An arginine on a strand of the Klebsiella pneumoniae urea ABC transporter marks this binding site, meeting both CDR1 and CDR3 of the starting nanobody. All structures and effects on binding described here come from a prediction model and are plausible guesses, not measurements.

Target sequence: MQTIDIGILLSTEGTYSHLANSTLLGARHALEEINADPAYPFQLRARHINPAGELAAYSEAVSTFIAHGIRHIFGTITSASRKEIIPDLEQHNLLLWYGCPYEGFESCEQVVYLGGCPNQTLLPLLRLALDMFGIAPG

Starting nanobody, numbered sequentially rather than by an antibody scheme: QVQLQESGGGLVQAGGSLRLSCAVSGITISSYDMYWYRQAPGKQRELVAIIFSSGSIFYADSAKGRFTISRDNTKNTVYLQMDNLKPEDTAVYYCNADRNLDDYWGQGTQVTVSS

In silico complex, binder last:
């Protein structure tokens, strides 16, 4: 049974704390459902870092995820936080699963743009990501 | 039954040090991600530090260079060494154990830093 580590990068402080907390609750439920389903040949282990709305802390959080061997990150919320980490995503071949609306001027192969709020899309996104990568090369 | 019990808080002068402990029973901390949070009156609970099950560590900006998180898996205990304390560090400090966003919380320990 393979364990797949995923990162969750959401600021649970500041303006979007309610959205972040709602998203984490949804993620917990999705993780429970997926890990209980014998159709998946793997288990998920999620690790959350709260960067507290500090842009430099987002980059440091990504570095921590990289050191942990995480290749899939779910988050962020603001455009500033998303743009802050794009260089790290590209340099280290990580995927960011981004569920919030974006301005439409960005194109990055390492970002999956979903166009919805994370609390409305995170459960289907986790299922889609795992279906797409559930037969992981590892 | 899972229990997290913080201790080591108290009143300390600015510039001083405290060591918080979180004694855990009912789970094995080596398989959990262990967090310290704090909450000052009228403020949101904020992250202080994480030690992941792997041993990797993350510090919030407010803690960098002053606080050190550690664990002793044989004692099933997590620590927060707090040095060069400032009045803005005054808060209730909480220990949290998390695995897949299913978490357990301690009751908290009060830290008061006087000027």
């Amino acid at each position: 049974m393979q364990t797949i580590d995923i990162g969750i990068l959401l600021s649970t402080e500041g303006t979007y704390s309610h959205l972040a907390n709602s998203t984490l609750l949804g993620a917990r439920h999705a993780l429970e459902e997926i890990n209980a389903d014998p159709a998946y040949p793997f288990q998920l282990r999620a690790r959350h870092i709260n960067p507290a709305g500090e842009l430099a802390a987002y980059s440091e959080a990504v570095s921590t995820f990289i050191a942990h061997g995480i290749r899939h990150i779910f988050g962020t919320i603001t455009s500033a936080s998303r743009k802050e980490i794009i260089p790290d995503l590209e340099q280290h071949n990580l995927l960011l699963w981004y569920g919030c609306p974006y301005e439409g001027f960005e194109s990055c192969e390492q970002v999956v743009y979903l166009g919805g709020c994370p609390n409305q899309t995170l459960l289907p996104l986790l299922r889609l990501a795992l279906d797409m990568f559930g037969i992981a090369p590892g | 039954q899972v229990q997290l019990q913080e201790s080591g808080g108290g009143l300390v002068q600015a510039g001083g040090s405290l060591r918080l402990s979180c004694a855990v029973s009912g789970i094995t901390i080596s398989s959990y991600d262990m967090y310290w949070y704090r909450q000052a009156p009228g403020k949101q609970r904020e992250l202080v530090a994480i030690i992941f099950s792997s041993g990797s560590i993350f510090y919030a900006d407010s803690a960098k260079g002053r606080f050190t998180i550690s664990r002793d898996n044989t004692k099933n205990t997590v620590y927060l060494q707090m040095d060069n304390l400032k009045p803005e560090d005054t808060a209730v400090y909480y220990c949290n154990a998390d695995r897949n966003l299913d978490d357990y919380w301690g009751q908290g320990t009060q830290v008061t830093v006087s000027s």

That arginine, target R45, and its neighbour R47 form salt bridges with binder D33. The binder's CDR2 covers target I49 and the helix bearing H68, while its CDR3 reaches target R28 and L31.

## Trial 1: I50S, S54D

With I50S and S54D, the design ranks lower than the start. Binder position 50 trades packing against target I49 for a hydrogen bond to target H68, which D54 no longer holds. The nanobody shifts, losing hydrogen bonds from its Y35 and Q44, and the new contacts apparently fail to compensate.

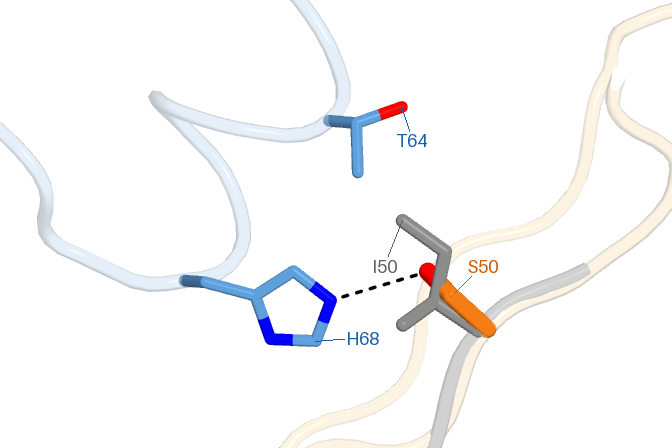
I50S near target T64 and H68, with the old binder overlaid on the new pose, the old side chain gray, the new orange and target residues blue. Throughout, dashed lines are the polar contacts of just the one model drawn; a bond that most other predictions lack is treated as absent in the text.

## Trial 2: S54G, N100Y

S54G and N100Y make predicted binding far weaker. Binder S54 originally hydrogen-bonds to target H68, and binder N100 to the backbone of target L44 and A46. The variant cannot be placed reliably, perhaps because glycine lacks the hydroxyl and tyrosine cannot mimic a compact amide.

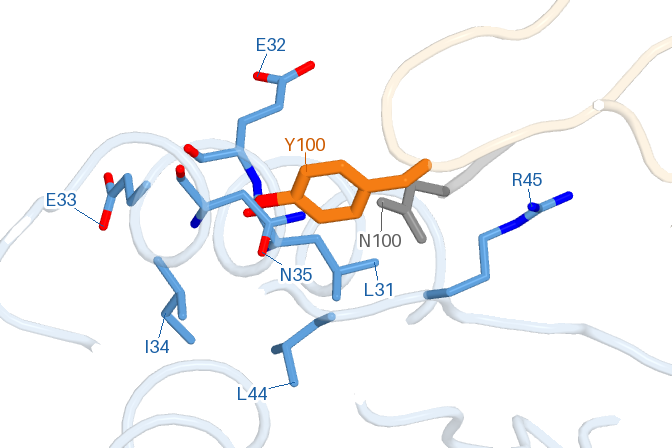
N100Y overlaid on the earlier pose, near target L31, L44 and R45.

## Trial 3: F52I, L101F

F52I with L101F ranks far lower. Binder F52 normally rests against target R47, I49, T64 and H68, while binder L101 nestles among target I8, L24, A27, R28 and L31. No dependable pose emerges; a ring may be missed at 52 or too bulky at 101.

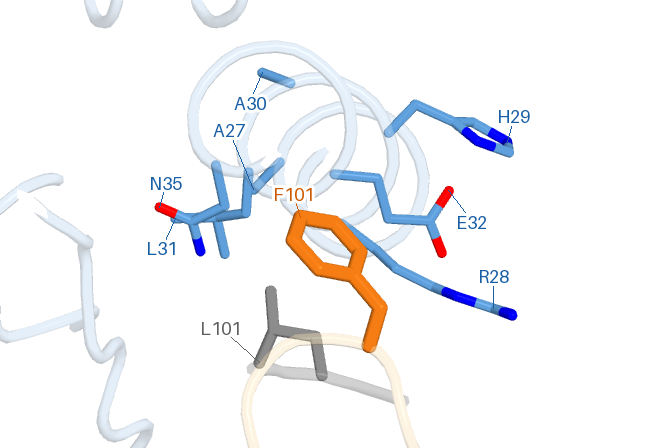
L101F overlaid on the earlier pose, near target A27, R28 and L31.

## Trial 4: Y32F, L101Q

After Y32F and L101Q, predicted affinity is much lower. Binder Y32 only grazes target R45, so the likelier cause is polar glutamine entering leucine's largely hydrophobic pocket, though the variant's contacts are uncertain.

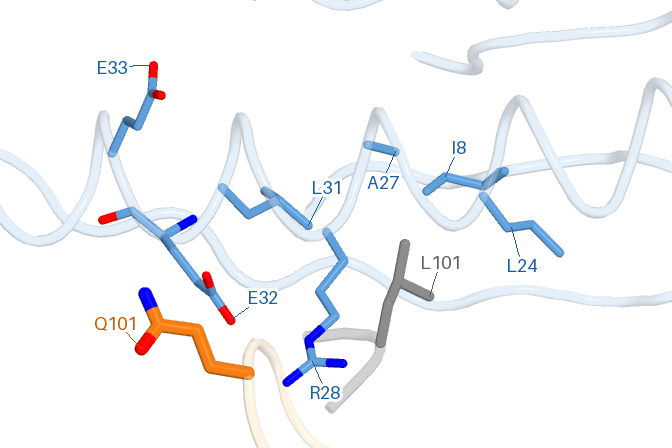
L101Q overlaid on the earlier pose, near target I8, L24 and L31.

## Trial 5: Y35T, N100D

Y35T and N100D are predicted to destabilize the complex greatly. Threonine is probably too short for binder Y35's hydrogen bond to the target H48 backbone, and aspartate replaces binder N100's side-chain donor with a charge. Without a reliable pose, neither explanation is established.

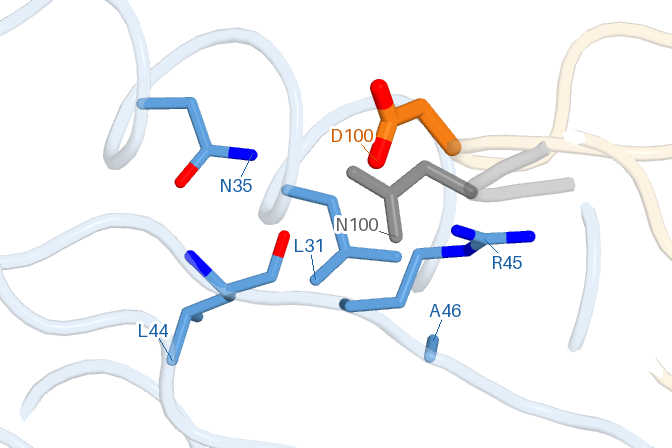
N100D overlaid on the earlier pose, near target L44, R45 and A46.

## Trial 6: Y35S, R99W

With Y35S and R99W, the modelled interaction gets stronger, and this becomes the best design so far. Binder S35 gives up the bond to target H48, which is therefore dispensable here. In CDR3, W99 lies against target R45 as arginine did. An aromatic ring plausibly suits that cation better than another positive charge, but the edits' contributions cannot be separated.

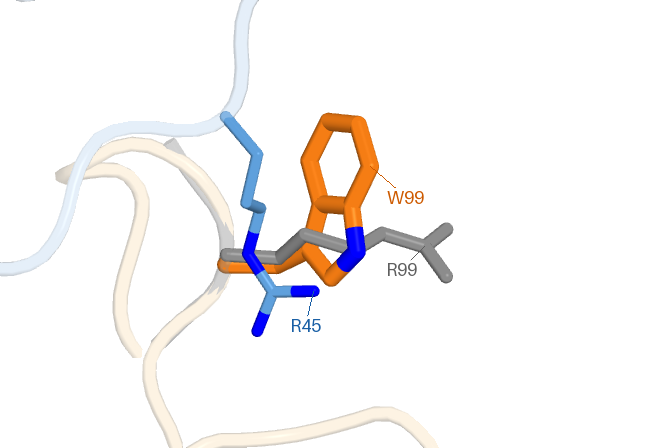
R99W beside target R45.

## Trial 7: F52Q, L101E

F52Q and L101E rank far below the best design so far. Both replace hydrophobic packing residues with polar ones, and the binder finds no convincing position. Burying glutamate's charge near target L24 and L31 could be especially costly.

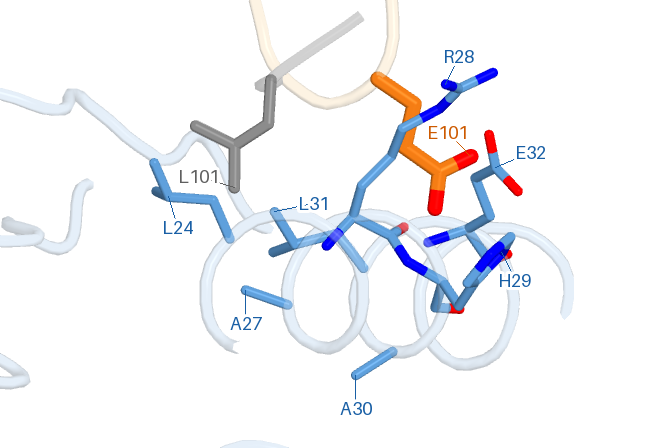
L101E overlaid on the earlier pose, near target L24, R28 and L31.

## Trial 8: S54N, S56T

S54N and S56T raise predicted affinity, and both are carried forward. Binder N54 packs against target H68 where serine made a hydrogen bond. Binder S56 scarcely reached that histidine, whereas T56 rests on target T64, and framework K64 adds packing against target E60. Closer packing along this helix may explain the gain.

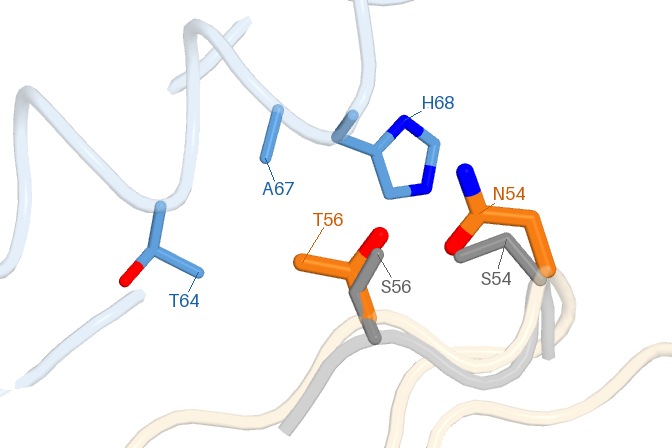
S56T and S54N near target T64, A67 and H68.

## Trial 9: S31T, L101P

S31T plus L101P leaves predicted binding much weaker. Binder S31 bonds to target R45 through its backbone, as threonine could. The new pose is unresolved, but proline seems more disruptive, since it constrains CDR3 and lacks leucine's reach into the pocket.

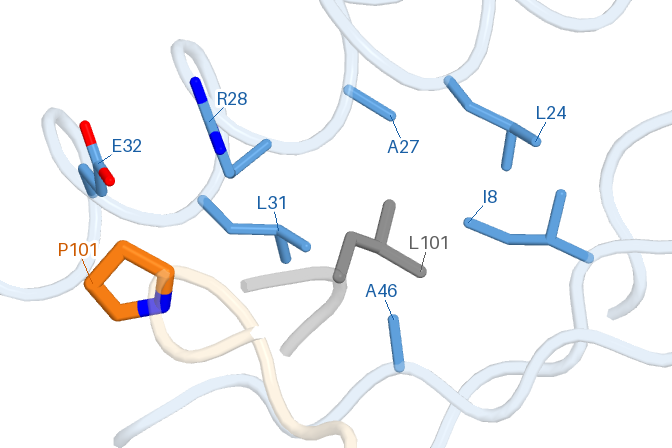
L101P overlaid on the earlier pose, near target I8, L24 and L31.

## Trial 10: F52G, N100Y

Combining F52G with N100Y sharply lowers predicted affinity. Glycine removes the binder's ring from target I49 and H68, while tyrosine may crowd the target backbone at L44 and A46. Either could account for the absence of a trustworthy pose.

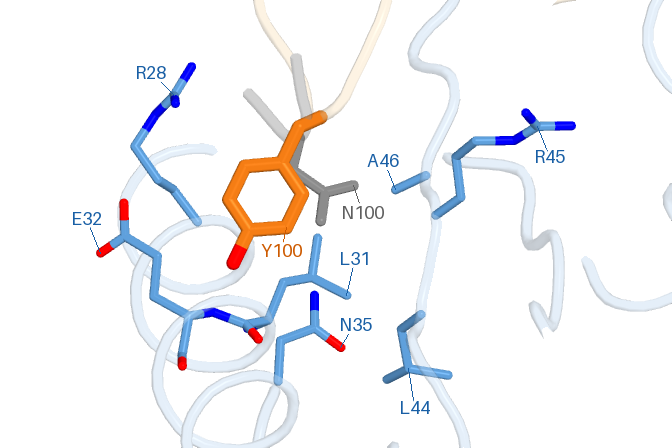
N100Y near target L31, L44, R45 and A46.

## Trial 11: N54G, N100Y

With N54G and N100Y, the modelled interaction gets far weaker. Binder position 54 loses the side chain that touched target H68, and placement is again uncertain. The recurrence of N100Y casts suspicion on tyrosine, although it is never tested alone.

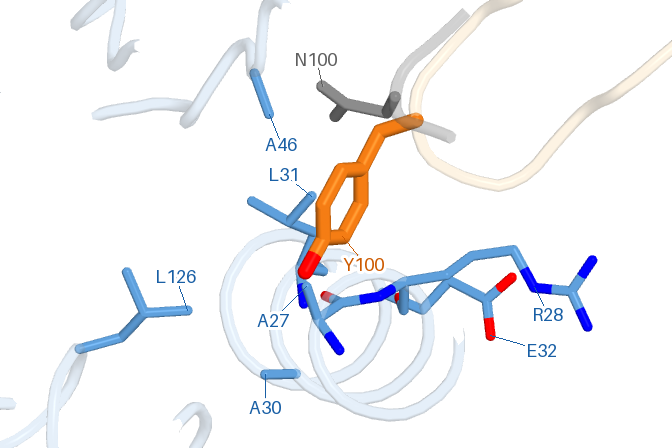
N100Y overlaid on the earlier pose, near target R28, L31 and A46.

## Trial 12: I50N, N54T

I50N and N54T are predicted to stabilize the complex, and both join the best design so far. Binder N50 exchanges packing against target I49 for a hydrogen bond to the target H48 backbone. Binder T54 keeps the packing against target H68 and adds a hydrogen bond, and binder T56 now bonds to it too. In the framework, L47 loses its backbone bond to target E13, but E46 no longer sits close to that like charge. The added polar contacts plausibly drive the gain.

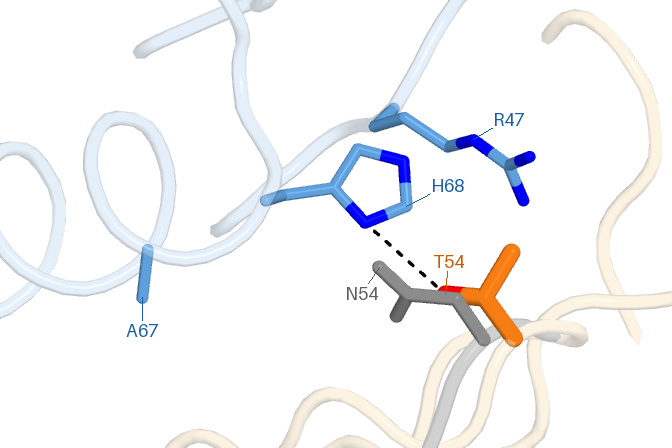
N54T near target R47, A67 and H68.

## Trial 13: F58V, L101Q

The F58V and L101Q variant ranks far lower. Binder F58 spans target I49, E60, A61 and T64, a surface probably too broad for valine, and glutamine again brings polarity to the leucine pocket. The resulting contacts cannot be assigned reliably.

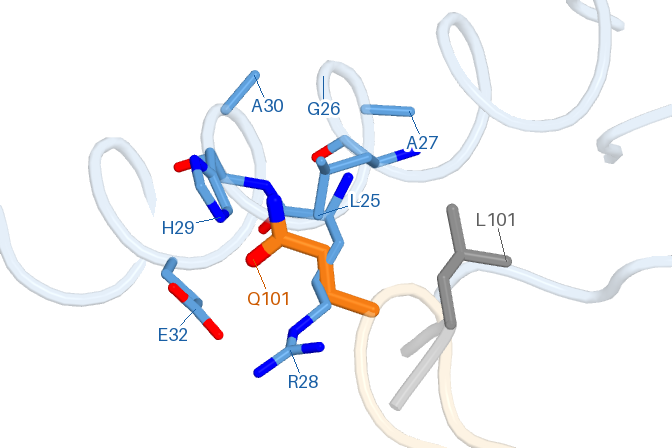
L101Q overlaid on the earlier pose, near target A27, R28 and E32.

## Trial 14: N50E, F58H

N50E and F58H greatly weaken the modelled interaction. No clear pose remains. Glutamate's side chain cannot donate a hydrogen bond to the target H48 backbone as asparagine's can, and histidine may be too polar for the patch around target I49 and A61.

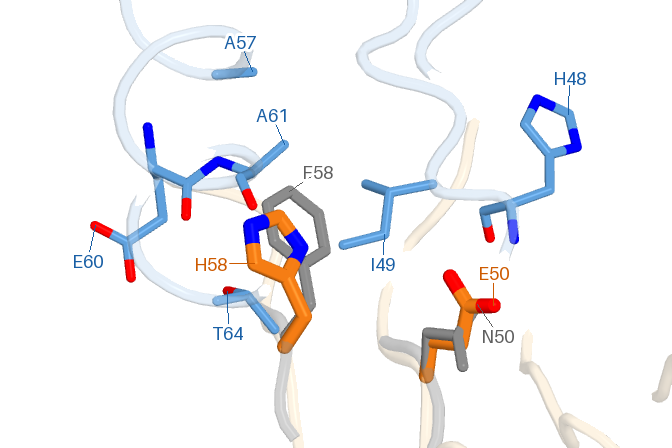
F58H and N50E overlaid on the earlier pose, near target H48, I49 and A61.

## Trial 15: F52L, D102T

For F52L with D102T, predicted binding is far weaker. Binder L52 keeps target H68 but loses the ring's contacts with target R47, I49 and F65. Binder T102 only brushes target R28 and E32, forfeiting aspartate's salt bridge to R28. Framework Q44 also lets go of target E13 and G14, and new hydrogen bonds to target R45 apparently cannot offset these losses.

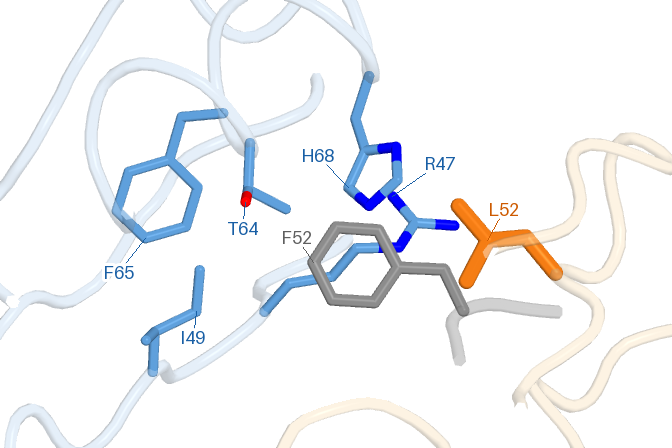
F52L near target R47, I49, F65 and H68.

## Trial 16: F52E, N100I

F52E and N100I are predicted to destabilize the complex severely. Glutamate puts a charge beside target I49 and F65, while isoleucine has no amide to offer the target backbone. Both are plausible causes, but the pose is too uncertain to distinguish them.

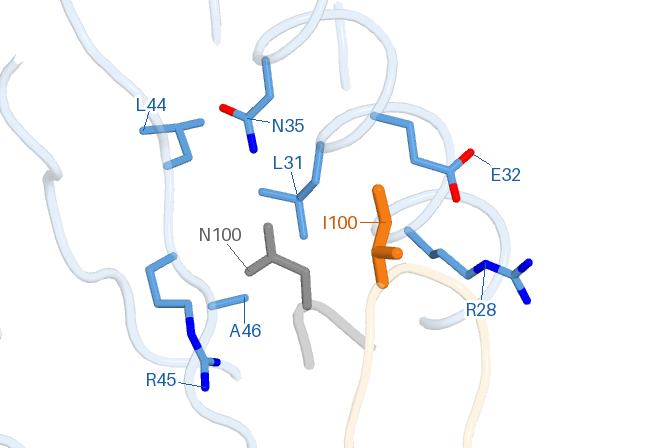
N100I overlaid on the earlier pose, near target L31, L44 and A46.

## Trial 17: D33G, L101F

D33G together with L101F ranks far lower. Glycine cannot form binder D33's salt bridges to target R45 and R47, and phenylalanine may overfill the leucine pocket. The variant has no credible placement.

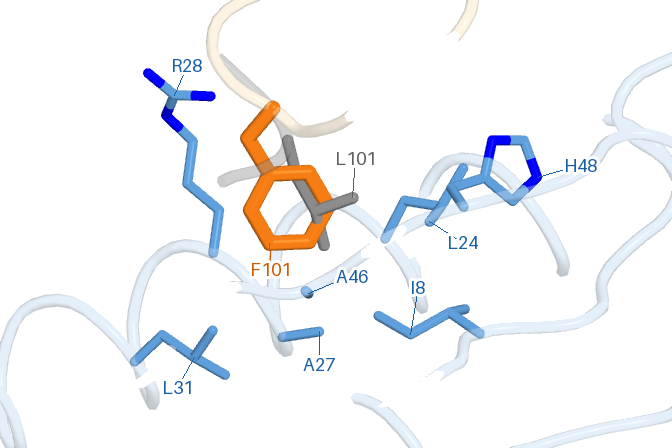
L101F near target I8, L24, L31 and H48.

## What the predictions favor

The overall best design comes from trial 12 and ranks far higher than the start, carrying Y35S, I50N, S54T, S56T and R99W.

Final sequence: QVQLQESGGGLVQAGGSLRLSCAVSGITISSYDMSWYRQAPGKQRELVANIFSTGTIFYADSAKGRFTISRDNTKNTVYLQMDNLKPEDTAVYYCNADWNLDDYWGQGTQVTVSS

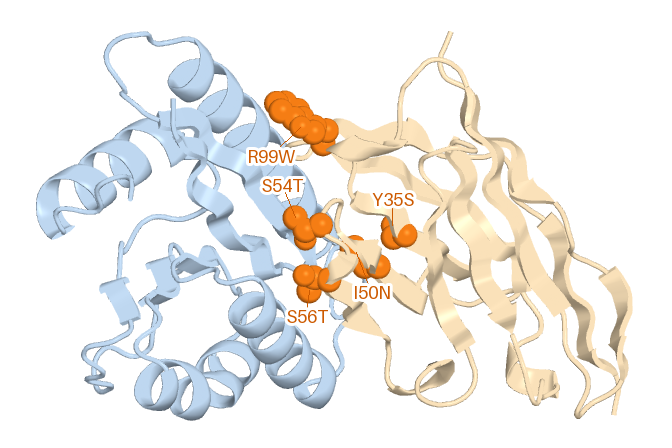
The whole final complex, with the target pale blue, the binder pale orange and side chains that differ from the start as orange spheres.

Because edits come in pairs, preferences at single positions are inferences. In the binder's CDR3, the predictions favor leucine at 101 for the hydrophobic pocket, asparagine at 100 for the target backbone, tryptophan at 99 against target R45 and an acid at 102 facing target R28. In CDR1, they favor keeping D33 opposite the target's strand arginines. In CDR2, they favor phenylalanines at 52 and 58 over target I49 and the adjacent helix, asparagine at 50 for the target H48 backbone, and threonines at 54 and 56 for target H68.

They argue against shrinking those phenylalanines or making them polar, removing the salt-bridging acids, adding negative charge at binder positions 50, 54 or 100, putting tyrosine or isoleucine at 100, and placing an aromatic, polar or proline residue at 101.